A nanobody against a Bro-N domain-containing protein

The surface this nanobody covers is mostly loop, with some helix and a little strand, and mixes exposed hydrophobic side chains with polar and charged ones. It belongs to a Bro-N domain-containing protein from Campylobacterales. All structures and binding outcomes here are computed, not measured.

The target, possibly one domain of the protein: MEEITLFDVNAQENVFELSSYQNGSKYWLASELAKMLEYENYKTFSKNIGKAISVCASLSIDVSDHFRPLTNSSGDYKLDRFACFLIVMNSDIKKPNVAKAQVYFAALADTIAEIRAEQIERIEIRQEVSEKINSLNSVAKNHGVDNYANFSNAGYMGMYNMGLDQLKEIKGVEKKATLFDYMGKRELAANLFRLSETEANVQNNHIFGQKNLENTAKEVGRRVRNIMIENDGIKPELLARQKHIKDVKKEIKSIEKDYKKRDKISKN

The starting nanobody: EVKLVESGGGLVQPGGSLRLSCAASGSISSFLIVGWYRQTPGKQRDLVADITRRGFTKYGDSVKGRFTISRDNTKNTVYLQMNSLKPEDTAVYYCYGIDFDDDKYWGQGTQVTVSS

This is the structural model for those sequences.
């Protein structure tokens, strides 16, 4: 009866791991997780989902990246591994399968330690930001920019209500460092959007001249700021700085080797 | 284009049974979730039951214990066995599916009427 393990800390492949779906990203259905954890009443289980979502909000973690509601009215979700972890930690430990799952995820977290799926996404968005900065600078050159630093700073004034040097000071980042390398996924995505919208505005409205370019960058930044504050009430300048992208890349290389070794063992 | 077609609705007396069928024109295995909603006039569609690709089921509170959902991938069909029917089960029953790309599909609906 218990020989088929749902959550085995000593096996890389167990029923939980094999029950994932893959479509662009790996996920589990909340309704299936509920059954694995011995919840017969999904409505009761959904309270644990609510607690996990509240934990994300308290930690300034973007809920929408981990808990994706299905497009039906059933209250089901596509959950990533982190979402499953948070739900399990907020579930009734008196249920034997919850207790087993809590042990499993605790052991797994120790093994995978510091790396979350969001760190990989940070790397990808960071690359897109670099490409967009180059594209925007080229457009700005063709539209009469003569001070790229002032043009860039206007965008920060709009989005953060302060210039880049002051923003680095608040974030605890050295003046010579590149601030984007310390931004989380959501902050990077917001800046990517700001840069993209500034470029489109400059091109489509035929904005020419240094002062006009600065005003455009500031106005676009201001609109992005307003959206972020309306969305969750957090000012962009108060978003916590993250580990430097280069350190994340080094950690992923180390974990990549560990996963390659683990996958080789699991296939034996 | 994938279509969902319901059948098996009709008039039944209280305490009776009906079995609804939902046939898919394509492969029902392409759906992440397939199930049934129902709607009475002037109200929102309510979940009756759904079943995941791996066979895990979920039921609305008012039908749990009386209704059973199942799927047969070889026949491309989802079934809803409705037992111990009550007048308040009277509604239009819609088959629905959600594929792996989160696209939602609805059938045309079939009327179930429970009255003496």
């Amino acid at each position: 009866m218990e020989e088929i393990t749902l959550f085995d800390v000593n096996a890389q492949e167990n029923v939980f791991e094999l029950s994932s779906y893959q479509n662009g990203s790996k996920y589990w259905l909340a309704s299936e997780l509920a059954k694995m954890l011995e919840y017969e009443n999904y409505k009761t289980f959904s309270k644990n989902i609510g607690k996990a979502i509240s934990v994300c909000a308290s930690l300034s973690i973007d809920v929408s990246d981990h808990f994706r509601p299905l497009t039906n009215s059933s209250g089901d979700y596509k959950l990533d591994r982190f979402a499953c972890f948070l739900i399990v930690m907020n579930s009734d430990i008196k249920k034997p399968n919850v207790a087993k799952a809590q042990v499993y995820f605790a052991a797994l977290a120790d093994t995978i330690a510091e790396i979350r799926a969001e760190q990989i996404e940070r790397i990808e968005i960071r690359q897109e930001v670099s490409e967009k900065i180059n594209s925007l600078n080229s457009v700005a050159k063709n539209h009469g920019v003569d001070n790229y630093a002032n043009f860039s700073n206007a965008g920060y004034m709009g989005m953060y209500n302060m210039g880049l040097d002051q923003l680095k000071e608040i974030k605890g980042v050295e003046k010579k460092a590149t601030l984007f390398d310390y931004m989380g996924k959501r902050e990077l995505a917001a800046n990517l959007f700001r840069l993209s919208e500034t470029e489109a505005n400059v091109q489509n409205n035929h904005i020419f001249g240094q002062k006009n370019l600065e005003n455009t960058a500031k106005e676009v930044g201001r609109r992005v700021r307003n959206i972020m504050i309306e969305n969750d009430g957090i000012k962009p300048e108060l978003l916590a700085r993250q580990k430097h992208i280069k350190d994340v890349k080094k950690e992923i290389k180390s974990i990549e080797k560990d996963y390659k070794k683990r996958d080789k063992i699991s296939k034996n | 284009e994938v279509k969902l077609v319901e059948s098996g609705g009709g008039l039944v007396q209280p305490g009776g049974s009906l079995r609804l069928s939902c046939a898919a024109s394509g492969s029902i295995s392409s759906f992440l979730i397939v199930g049934w909603y129902r709607q009475t006039p002037g109200k929102q569609r309510d979940l009756v039951a759904d079943i995941t690709r791996r066979g895990f089921t979920k039921y609305g509170d008012s039908v749990k214990g009386r209704f059973t959902i199942s799927r047969d991938n070889t026949k491309n069909t989802v079934y809803l066995q409705m037992n111990s029917l009550k007048p308040e089960d009277t509604a239009v029953y819609y088959c629905y599916g959600i594929d792996f790309d989160d696209d939602k599909y609805w059938g045309q609906g079939t009327q179930v009427t429970v009255s003496s």

Numbering runs sequentially along each chain, without an antibody scheme. Replacements are always in the nanobody, and each design is made from and compared with the parent, the best design so far.

The first design changes D to H at position 50 and F to Y at position 56, both in CDR2. D50 grazes target S74, and F56 rests against target E32 and K35. The predicted binding call is a large loss. The model cannot place the variant reliably, and either the bulkier histidine or the added hydroxyl could be responsible.

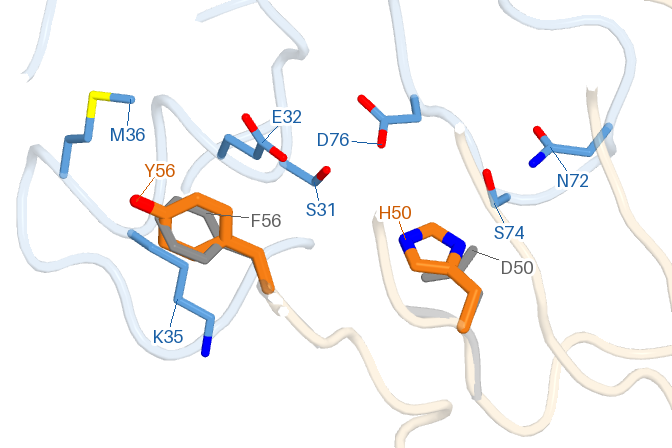
D to H at position 50 and F to Y at position 56, overlaid on the parent's pose, with old side chains gray, new ones orange and target residues, including E32, K35 and S74, blue. Only one of the repeated predictions is pictured each time, with dashes for its possible hydrogen bonds; the text counts only contacts that most of the models share.

The next design changes only D to E at position 50, lengthening the side chain beside target S74. This is predicted to weaken binding. The pose becomes uncertain although the charge is preserved, which suggests little room for a longer residue.

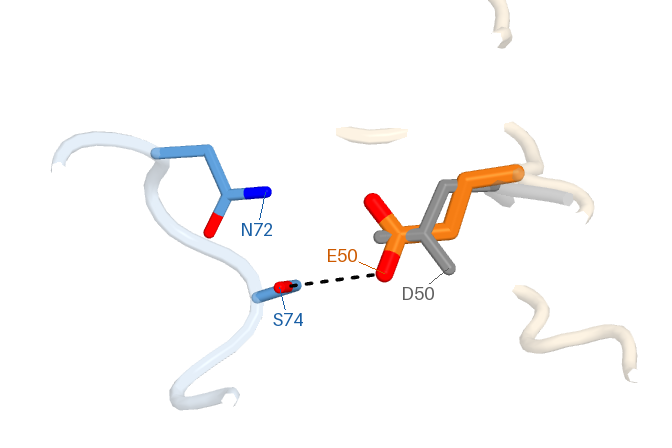
D to E at position 50, with target N72 and S74.

L to I at position 32, in CDR1, comes with D to Q at position 102, in CDR3. L32 lies against target Y21 and L29, and D102 forms a salt bridge with target K78. The complex is predicted to bind far less tightly than the parent's. No dependable pose emerges. Isoleucine branches closer to the backbone and glutamine lacks the charge, so either could disturb the fit.

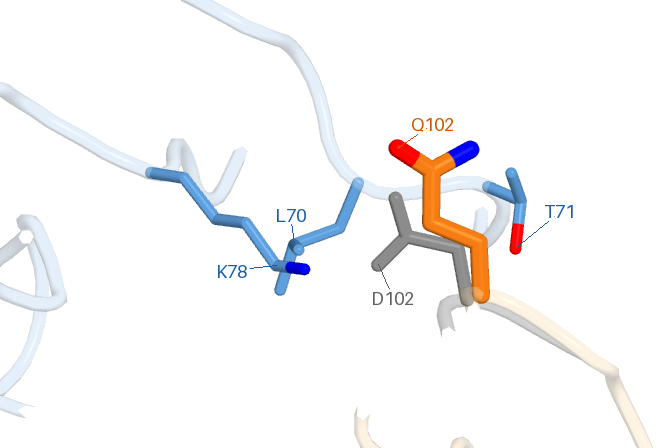
D to Q at position 102, overlaid on the parent's pose, with target L70, T71 and K78.

Another design combines T to V at position 52 with F to M at position 56, both in CDR2. T52 touches target L29 and hydrogen-bonds to target E32, which F56 also contacts. Here the pair sharply lowers predicted binding, and the placement is unresolved. Valine keeps threonine's shape without its hydroxyl, while methionine gives up a flat ring; their effects cannot be separated.

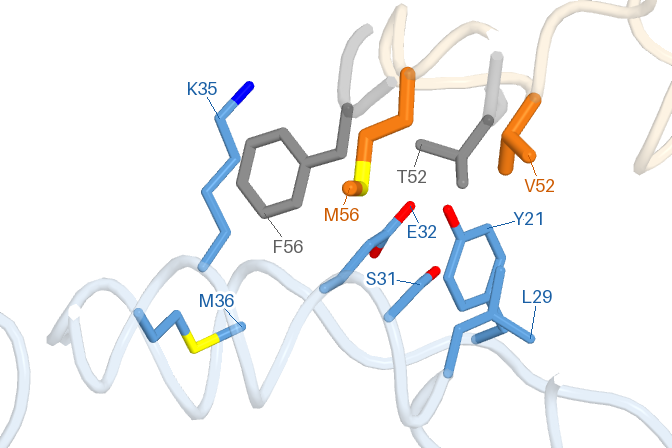
T to V at position 52 and F to M at position 56, with target L29, E32 and K35.

R to N at position 54 alters a CDR2 residue that hydrogen-bonds to Y21 and the backbone of L18, S19 and S20 on the target, and also touches its E32. The computed verdict is improved binding, and this design becomes the parent. N54 keeps the bonds to S19 and Y21, adds one from its own backbone to Y21, and gains one to E32. The short amide probably suits these nearby partners, enough to offset nanobody K58 losing its contact with target Y42 and its salt bridge with target D76.

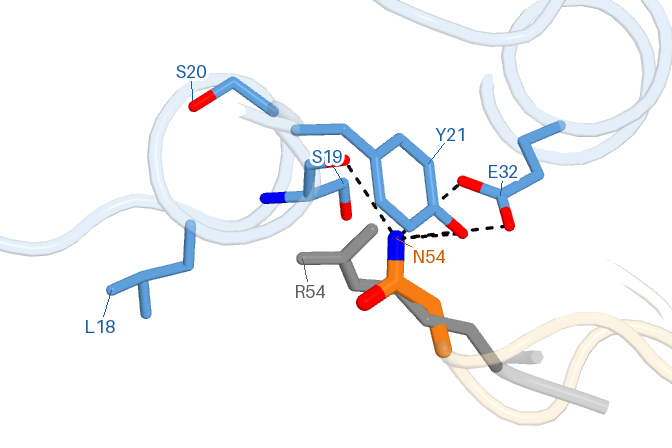
R to N at position 54, with target L18, S19, S20, Y21 and E32.

L to A at position 32 and T to I at position 52 change two residues that both touch target L29. The predicted call is a large loss, with no trustworthy pose. Alanine plausibly leaves a gap beside target Y21, and isoleucine cannot make threonine's hydrogen bond to target E32.

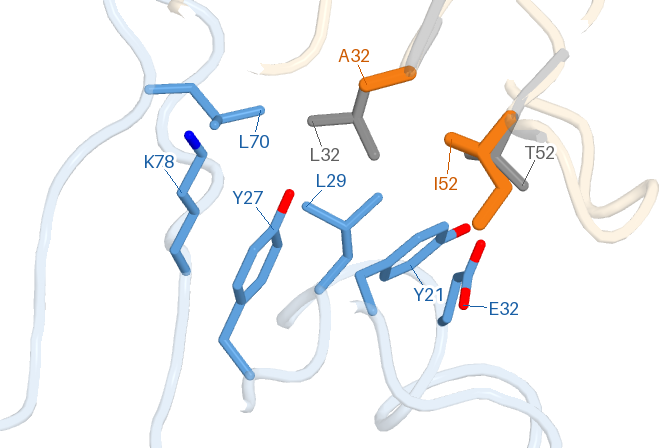
L to A at position 32 and T to I at position 52, overlaid on the parent's pose, with target Y21, L29 and E32.

In CDR3, I to V at position 98 accompanies D to L at position 101. I98 brushes target N72, and D101 hydrogen-bonds to target N23. The pair greatly weakens predicted binding, and the model does not settle on an arrangement. Losing the polar partner for N23 may matter, as may shortening residue 98.

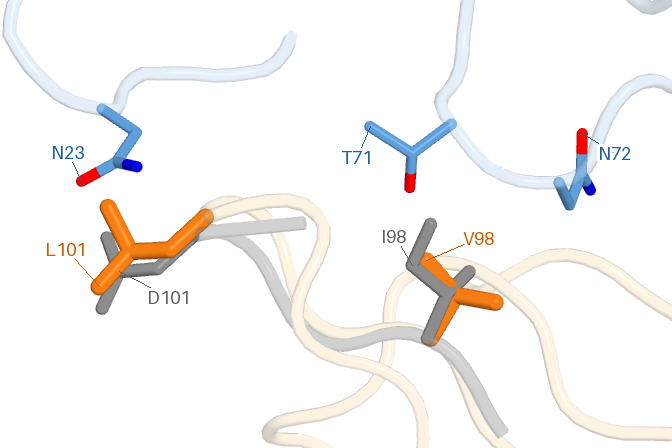
I to V at position 98 and D to L at position 101, overlaid on the parent's pose, with target N23, T71 and N72.

T to Q at position 52 replaces only the threonine beside target L29 and E32. This complex is expected to bind far less tightly than the parent's, and its geometry is uncertain. Glutamine can still hydrogen-bond, so the site seems to need small size as well as polarity.

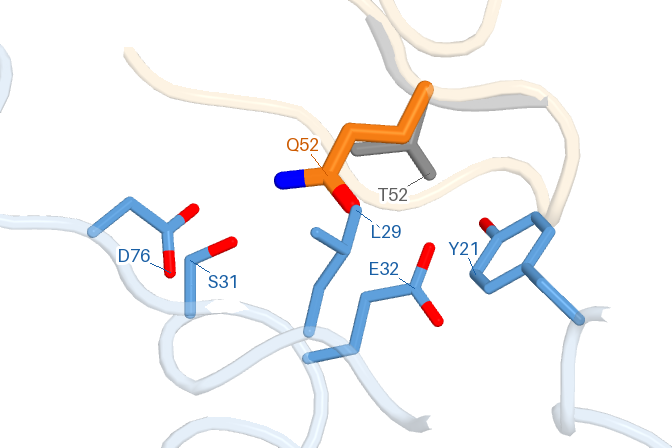
T to Q at position 52, overlaid on the parent's pose, with target Y21, L29 and E32.

L to K at position 32 replaces the leucine lying against target Y21 and L29. Here predicted binding drops steeply, and no reliable pose remains. A long, charged side chain probably sits poorly on this hydrophobic patch.

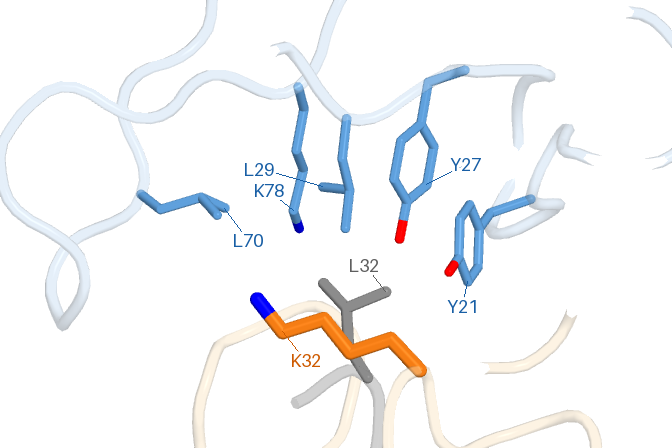
L to K at position 32, with target Y21, Y27, L29, L70 and K78.

L to E at position 32 is paired with K to A at position 58, in CDR2. L32 covers that same patch, while K58 now only skims target S74 and D76. The computed verdict is greatly reduced binding, without a credible placement. The patch may tolerate a negative charge no better than a positive one, though the alanine could contribute.

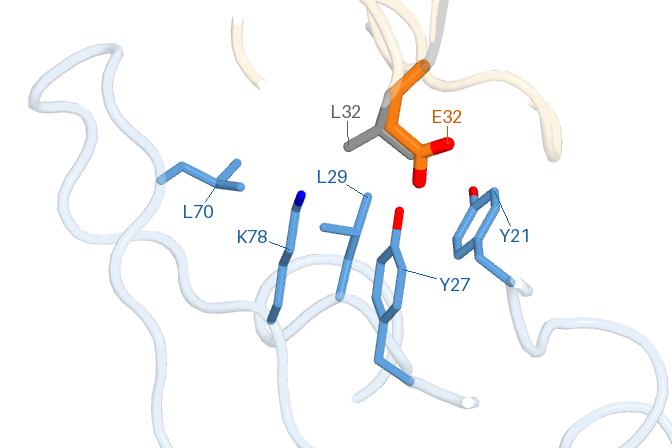
L to E at position 32, overlaid on the parent's pose, with target Y21, L29 and K78.

K to L at position 58 comes with K to D at position 104, in CDR3. K58 has only its glancing contacts, whereas K104 touches target T71 and N72 and hydrogen-bonds to the T71 backbone. The predicted call is a gain, and both replacements carry forward. L58 meets target Y42, D104 makes no lasting contact, and nanobody D102 loses a backbone hydrogen bond to T71. Leucine against an aromatic ring is a plausible benefit, but neither replacement is tested alone.

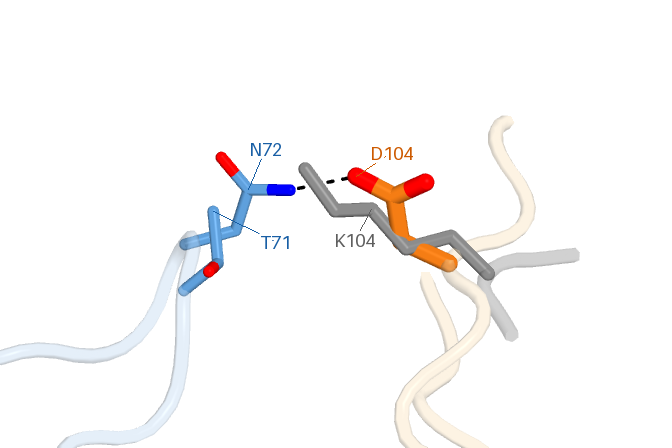
K to D at position 104, with target T71 and N72.

The following design changes S to D at position 29, in CDR1, and I to L at position 98. S29 has no persistent target contact, and I98 now grazes target T71. Together they strengthen predicted binding, giving a new parent. D29 also makes no lasting contact, but L98 reaches target L70. Elsewhere, nanobody L47 meets target S74 and nanobody Y96 hydrogen-bonds to target N72, while nanobody F100 loses its backbone bond to target K78. The hydrophobic contact at L70 may help, although an indirect effect of D29 remains possible.

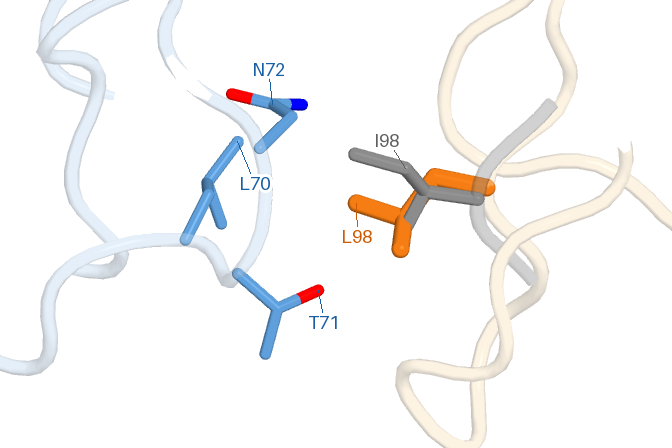
I to L at position 98, with target L70, T71 and N72.

N to P at position 54 replaces the asparagine that hydrogen-bonds to target S19, Y21 and E32. The complex is predicted to bind far less tightly than the parent's, with no well-defined pose. Proline has neither a polar side chain nor a backbone NH, and may also distort the loop.

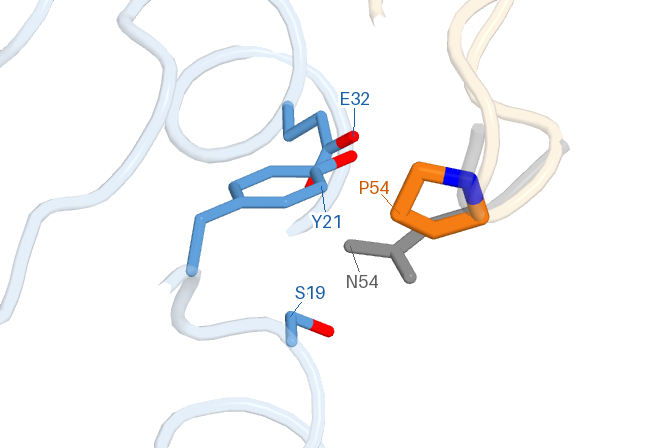
N to P at position 54, overlaid on the parent's pose, with target S19, Y21 and E32.

N to R at position 54 is combined with Y to G at position 96, in CDR3. N54 holds the same polar network, and Y96 both touches and hydrogen-bonds to target N72. Here the pair lowers predicted binding. R54 regains its bonds to the target backbone but lacks the one to E32, and G96 loses N72, though nanobody L58 picks up target S31. The result fits the earlier preference for asparagine, and removing the tyrosine may add to the cost.

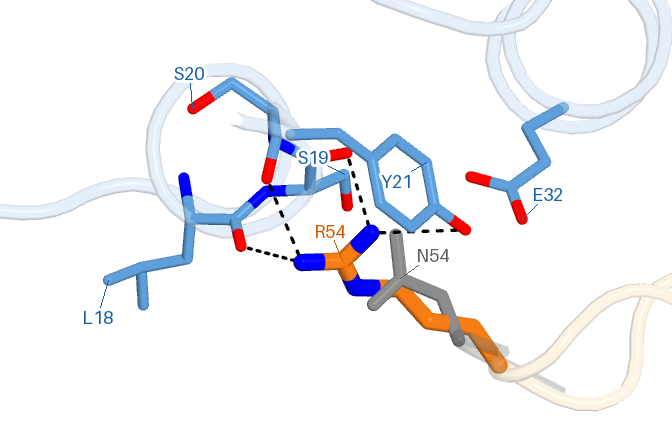
N to R at position 54, with target L18, S19, S20, Y21 and E32.

N to Y at position 54 comes with T to L at position 57, also in CDR2. N54 bonds to target S19, Y21 and E32, while T57 lightly contacts target K35. The computed verdict is greatly reduced binding, and the pose is unreliable. A rigid ring may fit this polar site badly, though the leucine cannot be ruled out.

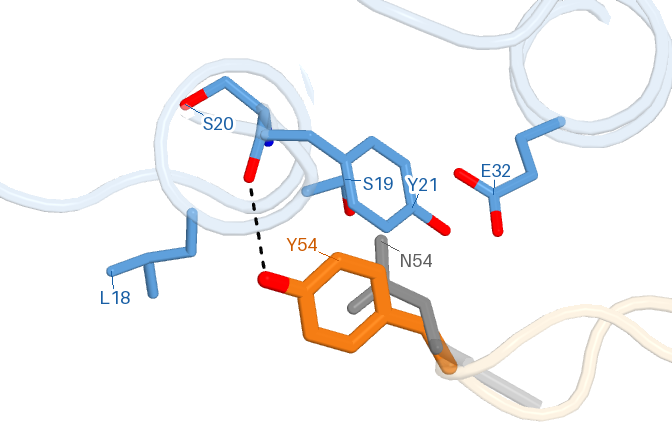
N to Y at position 54, with target S19, Y21 and E32.

The best design overall carries D29, N54, L58, L98 and D104. It is predicted to bind far better than the start, with moderate confidence in the modelled interface.

Its sequence: EVKLVESGGGLVQPGGSLRLSCAASGSIDSFLIVGWYRQTPGKQRDLVADITRNGFTLYGDSVKGRFTISRDNTKNTVYLQMNSLKPEDTAVYYCYGLDFDDDDYWGQGTQVTVSS

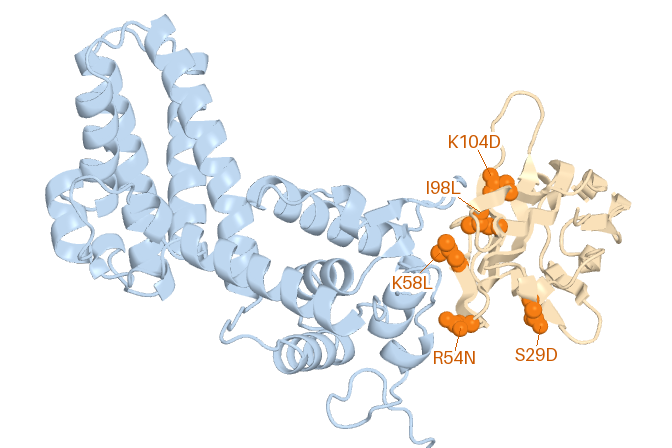
The final complex, with the target pale blue, the nanobody pale orange and side chains that differ from the start as orange spheres.

The predictions favor hydrophobic cover for target Y21 and L29, centered on nanobody L32 with I33 and F100 alongside. Next to it, they favor compact polar side chains: T52 for target E32, and N54 for target S19, Y21 and E32. Leucines at positions 58 and 98 appear to suit target Y42 and L70, although each arrives with a second replacement. The favored design also keeps F56 against target E32, K35 and M36, Y96 bonded to target N72, and D102 paired with target K78; none of these three is tested alone.

The clearest things to avoid, on these predictions, are lysine at position 32, a longer acid at 50, glutamine at 52 and proline at 54. Every design that alters L32, T52 or F56 fares much worse, even with similar side chains, which suggests that this part of the target demands a close match in shape as well as chemistry.